The binder covers a mostly helical surface on its target, a MalT-like TPR region domain-containing protein from leotiomyceta. Aromatic and aliphatic side chains share this surface with charged and polar ones. The binder is a 63-residue minibinder that meets it with its second and third helices.

Target sequence: MRETVGERDFYTANVAHKIAEHLIRLGRNEEAIAMINDALEIWSVDPNAHKNEIARTTFLKGKLLSDMGEMQKASIAFRVACGLRKDITKEARDLNSLTMEDFDEIVAFWAR

Starting binder sequence: MTREEFERIAREVTEEVGGDPSKKKNFEEFYGLLFKRVDALVKDQESVKLILEYMRNLIARLQ

Predicted starting complex, target first:
Amino acid sequence: MRETVGERDFYTANVAHKIAEHLIRLGRNEEAIAMINDALEIWSVDPNAHKNEIARTTFLKGKLLSDMGEMQKASIAFRVACGLRKDITKEARDLNSLTMEDFDEIVAFWAR
Amino acid sequence: MTREEFERIAREVTEEVGGDPSKKKNFEEFYGLLFKRVDALVKDQESVKLILEYMRNLIARLQ
């Protein structure tokens, strides 16, 4: 009998992130937040192994929260994402200069 | 997209990779090719949620 991997599948977290991007494009902001949080929860099982993906998804969360008017929560998300990216790349960047492309480039090609 | 269309694409990608997608050495290439093709077909919100379900079920099957 084949065992089910369940909700801790790290590749499923990547799918959730990409689906959240589509939900944002379609104006489904609450569903996008839920999907983002699902992805982050899955990666939280082993966060050191997934710093790159966590950084990208947290930055997306910051953008979405900002669009929804949740500026304090957005600020926290942006600072977390920026700090993770700095640890990964050793590149200090002004937070205001960062875009999703800066985070897409730090994940594996198959995840982009 | 329908489940049948999704499964057809999954079979096509399996042939492109040329190996068993359940094996670690093949899985990332399989996943990346499959999702890229499926992602390109997303047209509406119904497809968006169905794709997550289809991908989750497929990934679970390959474990």
């Amino acid at each position: 009998m084949r065992e089910t991997v369940g909700e801790r599948d790290f590749y499923t977290a990547n799918v959730a992130h990409k689906i959240a991007e589509h939900l944002i494009r379609l104006g489904r902001n609450e569903e996008a937040i839920a999907m983002i949080n699902d992805a982050l929860e899955i990666w939280s099982v082993d966060p050191n192994a997934h710093k790159n993906e966590i950084a990208r998804t947290t930055f997306l969360k910051g953008k979405l929260l900002s669009d929804m008017g949740e500026m304090q929560k957005a600020s926290i998300a942006f600072r977390v994402a920026c700090g993770l990216r700095k640890d990964i790349t050793k590149e200090a960047r002004d937070l205001n200069s960062l875009t999703m492309e800066d985070f897409d480039e730090i994940v594996a090609f198959w995840a982009r | 997209m329908t489940r049948e269309e999704f499964e057809r694409i999954a079979r096509e990608v399996t042939e492109e990779v040329g190996g068993d997608p359940s094996k670690k050495k093949n899985f990332e290439e399989f996943y990346g090719l499959l999702f890229k093709r499926v992602d390109a077909l997303v047209k509406d919100q119904e497809s968006v949620k169905l794709i997550l379900e289809y991908m989750r079920n497929l990934i679970a099957r390959l474990q």

Every structure and binding outcome here comes from computation, not from measurement. Each trial makes one or more substitutions in the template, meaning the best design so far, and is judged against it. Substitutions are always in the binder, and they carry forward only when the variant becomes the template.

Trial 1 changes Ile59 to Val in helix 3, where the isoleucine rests against target Tyr11. Upon this substitution, the complex is predicted to form far less readily. No reliable binding arrangement emerges. Valine is only one carbon smaller, which suggests that this contact depends on the reach of the side chain.

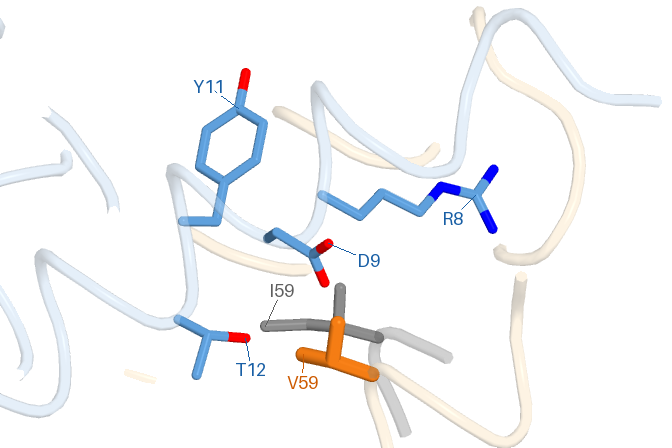
Ile59 to Val, with the old side chain in gray, the new one in orange, and target Arg8, Asp9, Tyr11 and Thr12 in blue. Only one of the repeated predictions is pictured each time, with dashes for its possible hydrogen bonds; the text counts only contacts that most of the models share.

Trial 2 changes Asp39 to Val in helix 2, where the aspartate hydrogen-bonds to target His22. With valine, the design is expected to rank far below the template as a binder, and its position on the target becomes uncertain. A hydrocarbon side chain cannot supply that hydrogen bond, a likely reason for the loss.

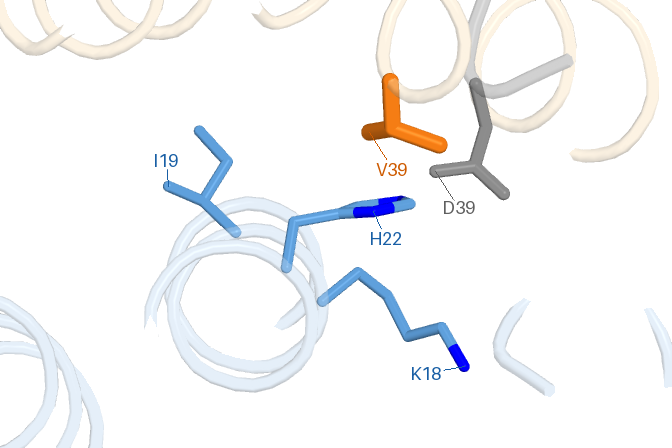
Asp39 to Val, beside target Lys18, Ile19 and His22.

Trial 3 changes Gln63 to Trp at the binder's C-terminus, which grazes target Asp9. The variant is modelled to bind far less tightly than the template and finds no clear placement. A bulky indole may be hard to accommodate here, but so faint an original contact does not explain the result.

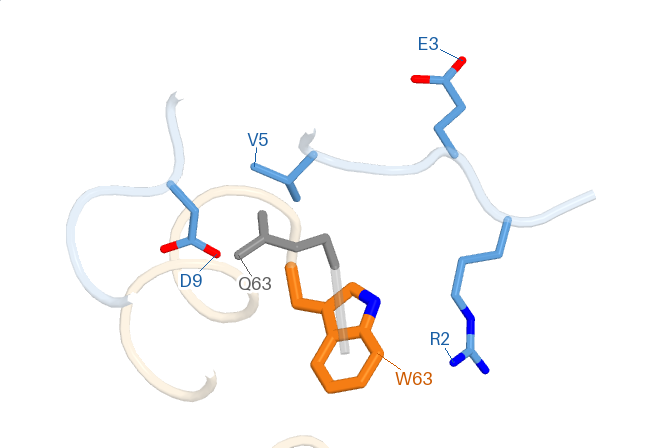
Gln63 to Trp, overlaid on the template's pose, with target Arg2, Glu3, Val5 and Asp9.

Trial 4 changes Gly32 to Leu in helix 2, just within reach of target Trp110. For the binder carrying leucine, predicted association is strongly disfavored relative to the template. There is no dependable complex to inspect, but glycine may allow a close approach that a leucine side chain blocks.

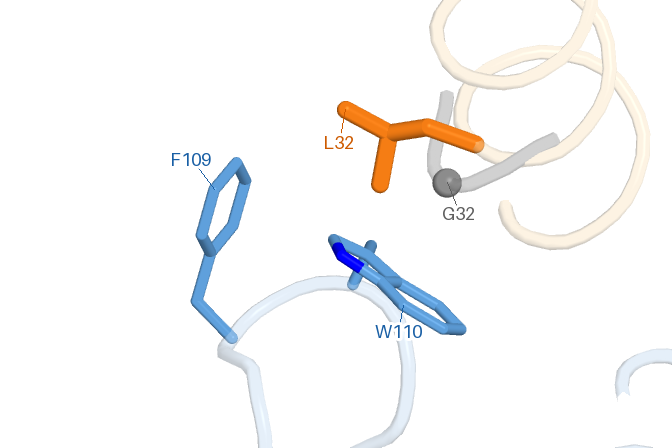
Gly32 to Leu, beside target Phe109 and Trp110.

Trial 5 changes Glu28 to Phe in helix 2. The glutamate lies against target Tyr11 and Trp110 and hydrogen-bonds to the tyrosine. The substitution greatly weakens predicted binding, leaving the interface unresolved. Although its neighbors are aromatic, phenylalanine cannot keep the hydrogen bond, and its rigid ring may fit poorly among them.

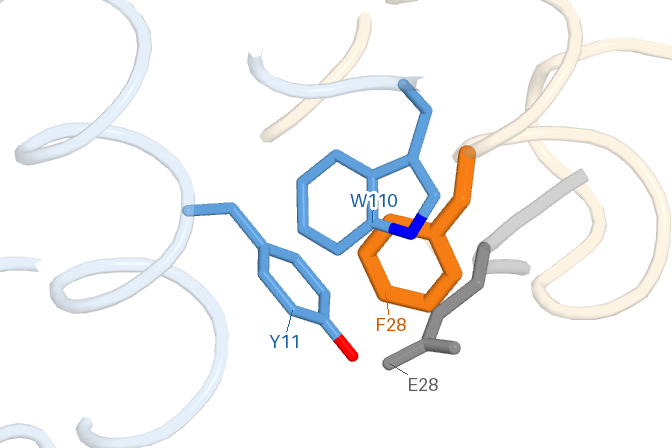
Glu28 to Phe, beside target Tyr11 and Trp110.

Trial 6 combines Glu28 to Ser, Lys36 to Tyr and Leu52 to His. Glu28 has the contacts just described, Lys36 in helix 2 brushes target Phe109, and Leu52 in helix 3 sits against target Val15 and Met35. Upon these substitutions, the complex is predicted to form far more readily, and the variant becomes the template.

The binder shifts on the surface. Ser28 touches target Trp110 but not Tyr11, Tyr36 has no persistent partner, and His52 lies against target Ile19 and Met35. Binder Tyr31 also leaves target Tyr11, settles against Asn14 and Ala111, and hydrogen-bonds to the backbone of Asn14 instead of its side chain. The new seating may explain the gain, but no single substitution can take the credit.

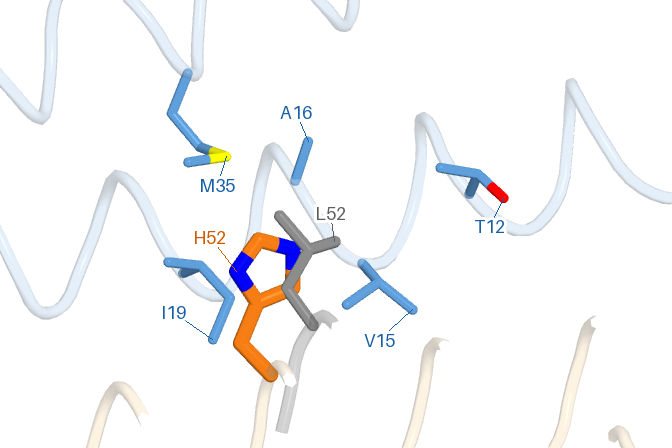
Leu52 to His, with target Thr12, Val15, Ala16, Ile19 and Met35.

Trial 7 changes Ile51 to Thr in helix 3, where the isoleucine now only skims target Ile19. With threonine, the design is expected to rank alongside the template, which is kept. Thr51 nestles against Ile19. Binder Phe35 gains packing against target His22, while binder Asp39 loses it and adds a backbone hydrogen bond to target Arg25. These small adjustments may offset one another.

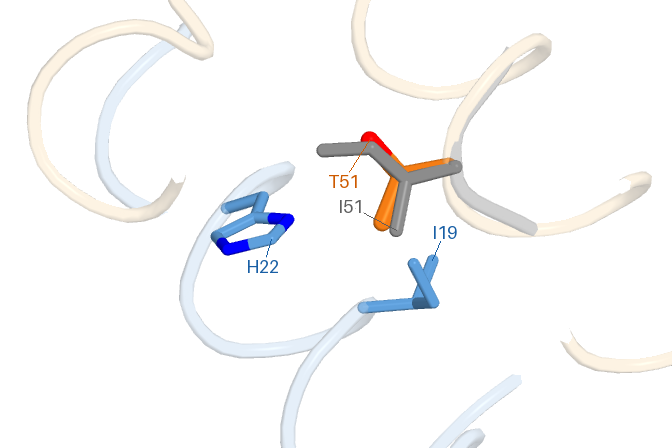
Ile51 to Thr, beside target Ile19 and His22.

Trial 8 changes Ser28 to Glu, restoring the starting residue where serine touches only target Trp110. The resulting complex is modelled to bind more tightly, and this variant becomes the template, retaining Tyr36 and His52.

Glu28 lies against both target Tyr11 and Trp110 and hydrogen-bonds to each. Its longer side chain probably lets the carboxylate reach the tyrosine hydroxyl and the indole NH, which apparently outweighs repulsion from nearby target Glu7. Notice that a favorable group of substitutions can contain one that is better undone.

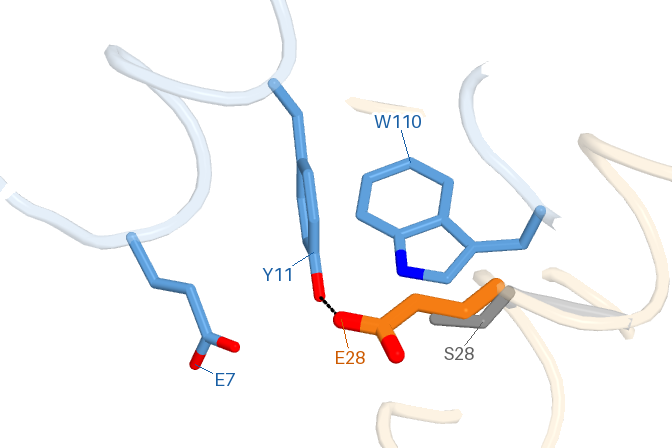
Ser28 to Glu, with target Glu7, Tyr11 and Trp110.

Trial 9 combines Phe27 to Trp, Tyr31 to Met and Asp39 to Leu, all in helix 2. Phe27 leans on target Tyr11. Tyr31 contacts target Asn14, Val15, Lys18, Trp110 and Ala111, and Asp39 now forms a salt bridge with target Lys18 besides its hydrogen bond to His22. For this binder, computed association is strongly disfavored relative to the template, with no well-defined docking. Lost polar bonds and extra bulk at position 27 could each contribute.

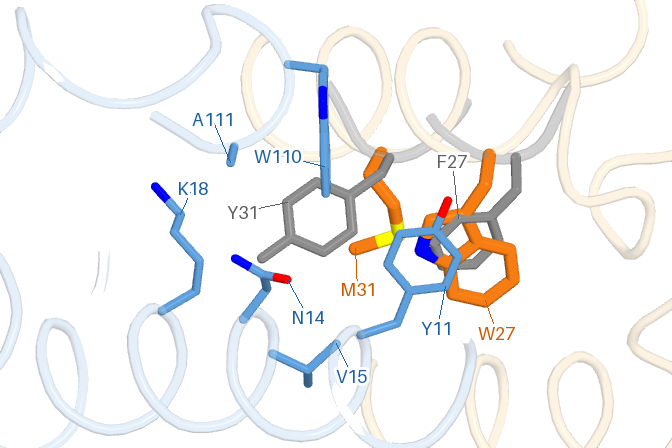
Tyr31 to Met and Phe27 to Trp, overlaid on the template's pose, with target Tyr11, Asn14, Val15, Lys18, Trp110 and Ala111.

Trial 10 changes Gln45 to Glu in helix 3, where the glutamine hydrogen-bonds to target Arg28 and Glu31. The substitution has essentially no effect on predicted binding and is not kept. Glu45 forms a salt bridge with Arg28 but also brings its negative charge close to Glu31. Attraction and repulsion plausibly cancel, whereas the neutral amide can partner both.

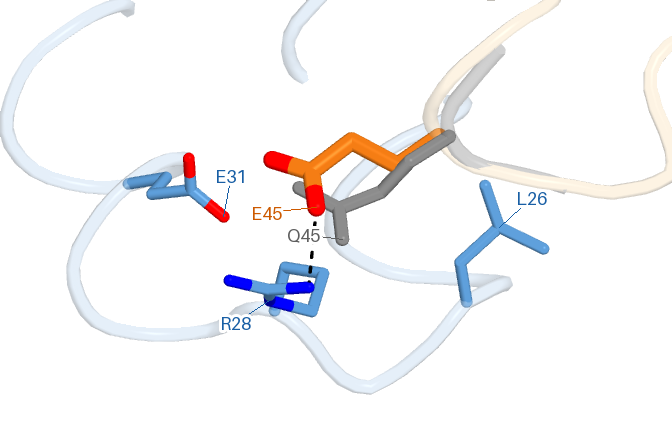
Gln45 to Glu, with target Leu26, Arg28 and Glu31.

Trial 11 changes Asp39 to Ile, replacing the partner of target Lys18 and His22. Upon this substitution, the complex is predicted to form far less readily, and its geometry is uncertain. Like valine earlier, isoleucine puts a branched hydrocarbon opposite polar groups. Two single substitutions on different templates thus point to a need for the carboxylate.

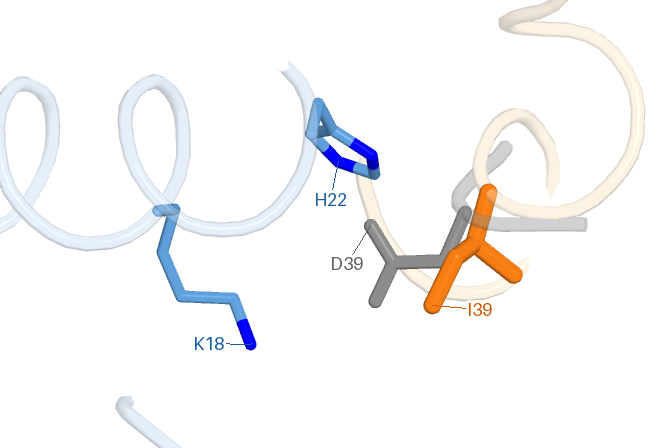
Asp39 to Ile, beside target Lys18 and His22.

Trial 12 combines Tyr31 to Ala, Asp44 to Glu and Ala60 to Val. Tyr31 spans the patch from target Asn14 to Trp110, Asp44 in a binder loop grazes target Leu26, and the backbone of Ala60 in helix 3 hydrogen-bonds to target Arg8. With these substitutions, the design is expected to rank far below the template, and no trustworthy interface appears. Removing the broadly engaged tyrosine ring is a plausible cause, though it is not tested alone.

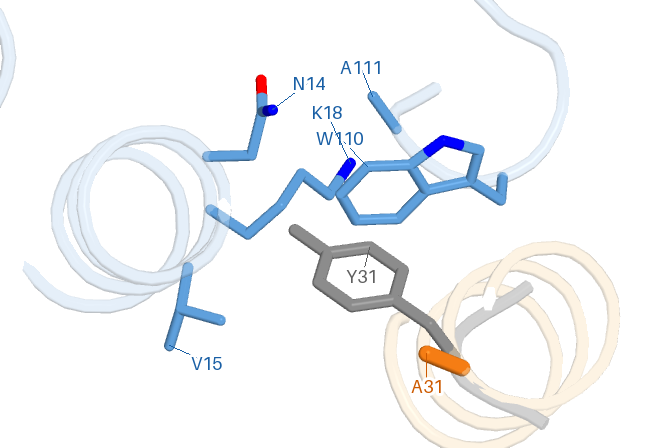
Tyr31 to Ala, with target Asn14, Val15, Lys18, Trp110 and Ala111.

Trial 13 changes Arg56 to His in helix 3, where the arginine makes only glancing contact with target Thr12. The variant is modelled to bind about as tightly as the template, which stays. His56 has no consistent partner. Binder Ile51 gains contact with target Ile19, while binder Ala60 loses its hydrogen bond to target Arg8. The arginine appears to contribute little.

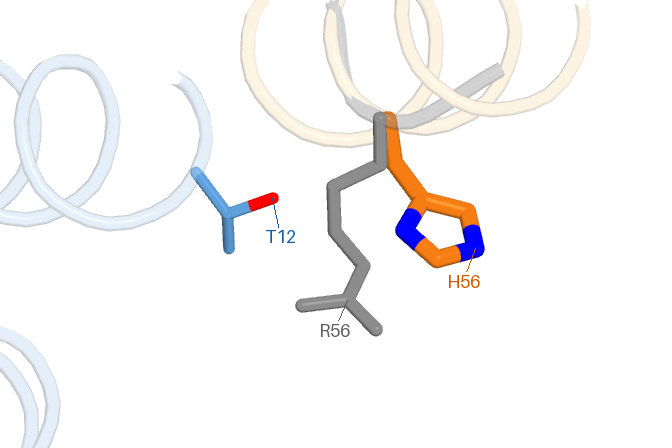
Arg56 to His, beside target Thr12.

Trial 14 changes Arg56 to Leu, at the same light contact with target Thr12. For the binder carrying leucine, predicted association is on par with the template, so arginine remains. Leu56 does settle against Thr12, but without evident benefit. Both replacements suggest a peripheral position that tolerates varied chemistry.

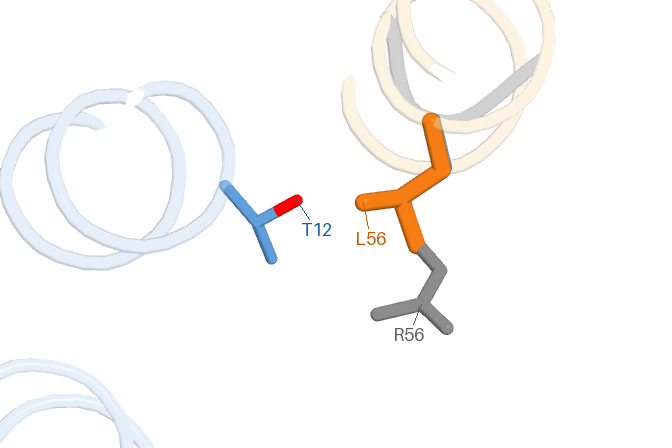
Arg56 to Leu, beside target Thr12.

Trial 15 combines Val42 to Tyr, Ile59 to Phe and Leu62 to Ala. Val42, in the loop after helix 2, touches target His22 and makes a backbone hydrogen bond to target Arg25. Ile59 and Leu62, near the binder's end, both rest on target Arg8 and Tyr11. Together the substitutions greatly weaken predicted binding, and the binder cannot be placed reliably. The new rings may crowd the interface while alanine removes packing, but these effects cannot be separated.

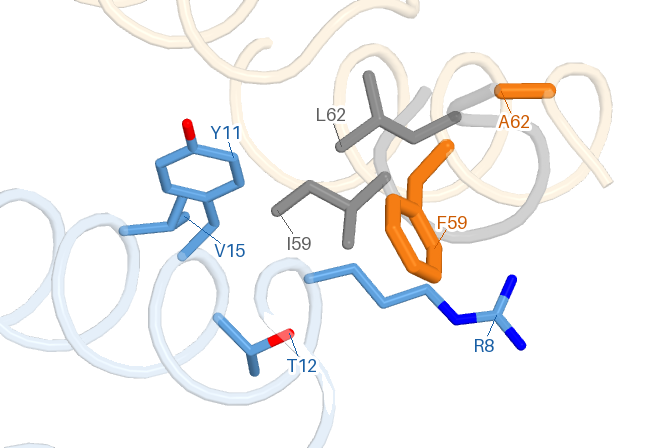
Ile59 to Phe and Leu62 to Ala, overlaid on the template's pose, with target Arg8, Tyr11, Thr12 and Val15.

Trial 16 combines Asp39 to Ala, Asp44 to Arg and Ile59 to Val. Asp39 pairs with target Lys18 and His22, Asp44 scarcely reaches target Leu26, and Ile59 meets target Arg8 and Tyr11. Upon these substitutions, the complex is predicted to form far less readily, with no convincing bound arrangement. This agrees with the earlier losses from shortening Ile59 or removing the Asp39 carboxylate. The effect of Arg44 remains unknown.

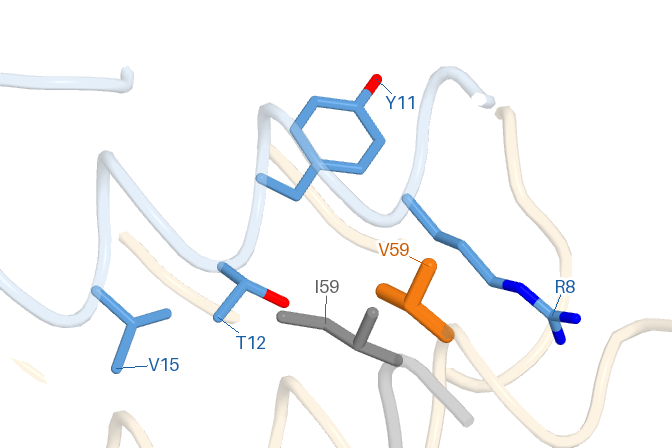
Ile59 to Val, overlaid on the template's pose, with target Arg8, Tyr11, Thr12 and Val15.

Trial 17 combines Glu28 to Trp, Val42 to His and His52 to Ile. Glu28 bonds to target Tyr11 and Trp110, Val42 meets target His22 and Arg25, and His52 covers target Ile19 and Met35. With these substitutions, the design is expected to rank far below the template, and its contacts cannot be assigned. Tryptophan at 28 may repeat the difficulty seen with phenylalanine, although either accompanying substitution could matter too.

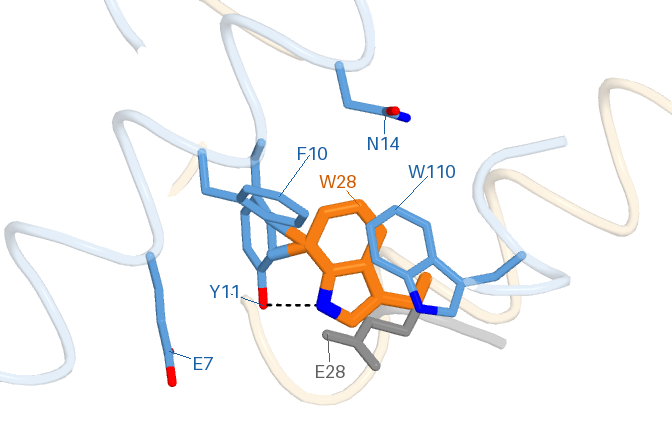
Glu28 to Trp, with target Glu7, Phe10, Tyr11, Asn14 and Trp110.

Trial 18 combines Phe27 to Thr, Val42 to Glu and Ile59 to Gln. Phe27 and Ile59 both contact target Tyr11, while Val42 sits against target His22. The variant is modelled to bind far less tightly than the template and has no settled position. Every substitution turns a nonpolar contact polar, so lost hydrophobic packing is a reasonable inference for the group.

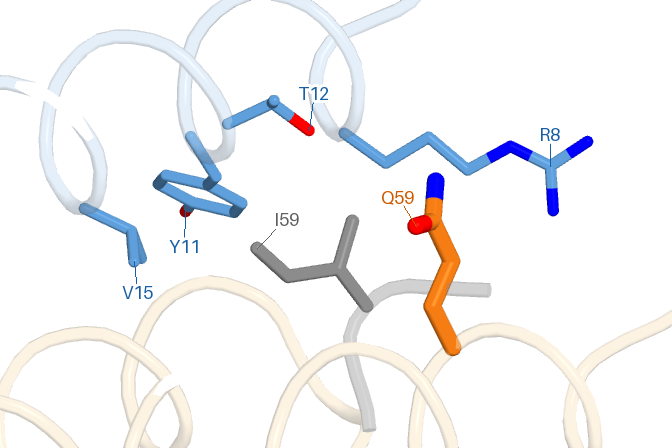
Ile59 to Gln, overlaid on the template's pose, with target Arg8, Tyr11, Thr12 and Val15.

The best design overall is the template from trial 8, which differs from the start by Lys36 to Tyr and Leu52 to His. It is predicted to bind far better than the starting design, and its interface is modelled with confidence.

Final binder sequence: MTREEFERIAREVTEEVGGDPSKKKNFEEFYGLLFYRVDALVKDQESVKLIHEYMRNLIARLQ

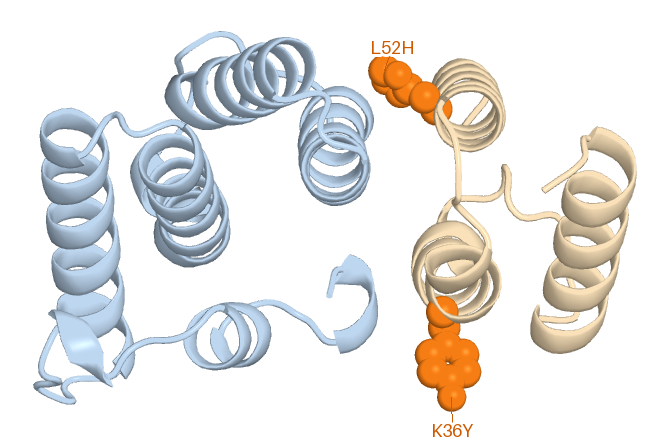
The whole final complex, with the target in pale blue, the binder in pale orange, and side chains that differ from the start as orange spheres.

The predictions favor a binder whose second helix combines acidic and aromatic side chains. Glutamate at 28 hydrogen-bonds to target Tyr11 and Trp110, and aspartate at 39 engages target Lys18 and His22. Single substitutions support both choices. Binder Phe27, Tyr31 and Phe35 lay their rings along the target from Tyr11 to Lys18, and binder Lys24 pairs with target Glu7, though their individual contributions are untested.

Beyond that helix, the favored contacts are largely aliphatic: binder Val42 on target His22, Val48 on target Ile19 and Leu23, Met55 on target Val15, and Ile59 and Leu62 on target Arg8 and Tyr11. Binder His52 and Tyr36 are favored as a pair, with only the histidine steadily touching the target. Binder positions 45, 51 and 56 accept the replacements tried without predicted gain. The predictions argue against a hydrophobic residue at binder position 39, an aromatic ring at 28, added bulk at 32 or 63, and a shorter side chain at 59.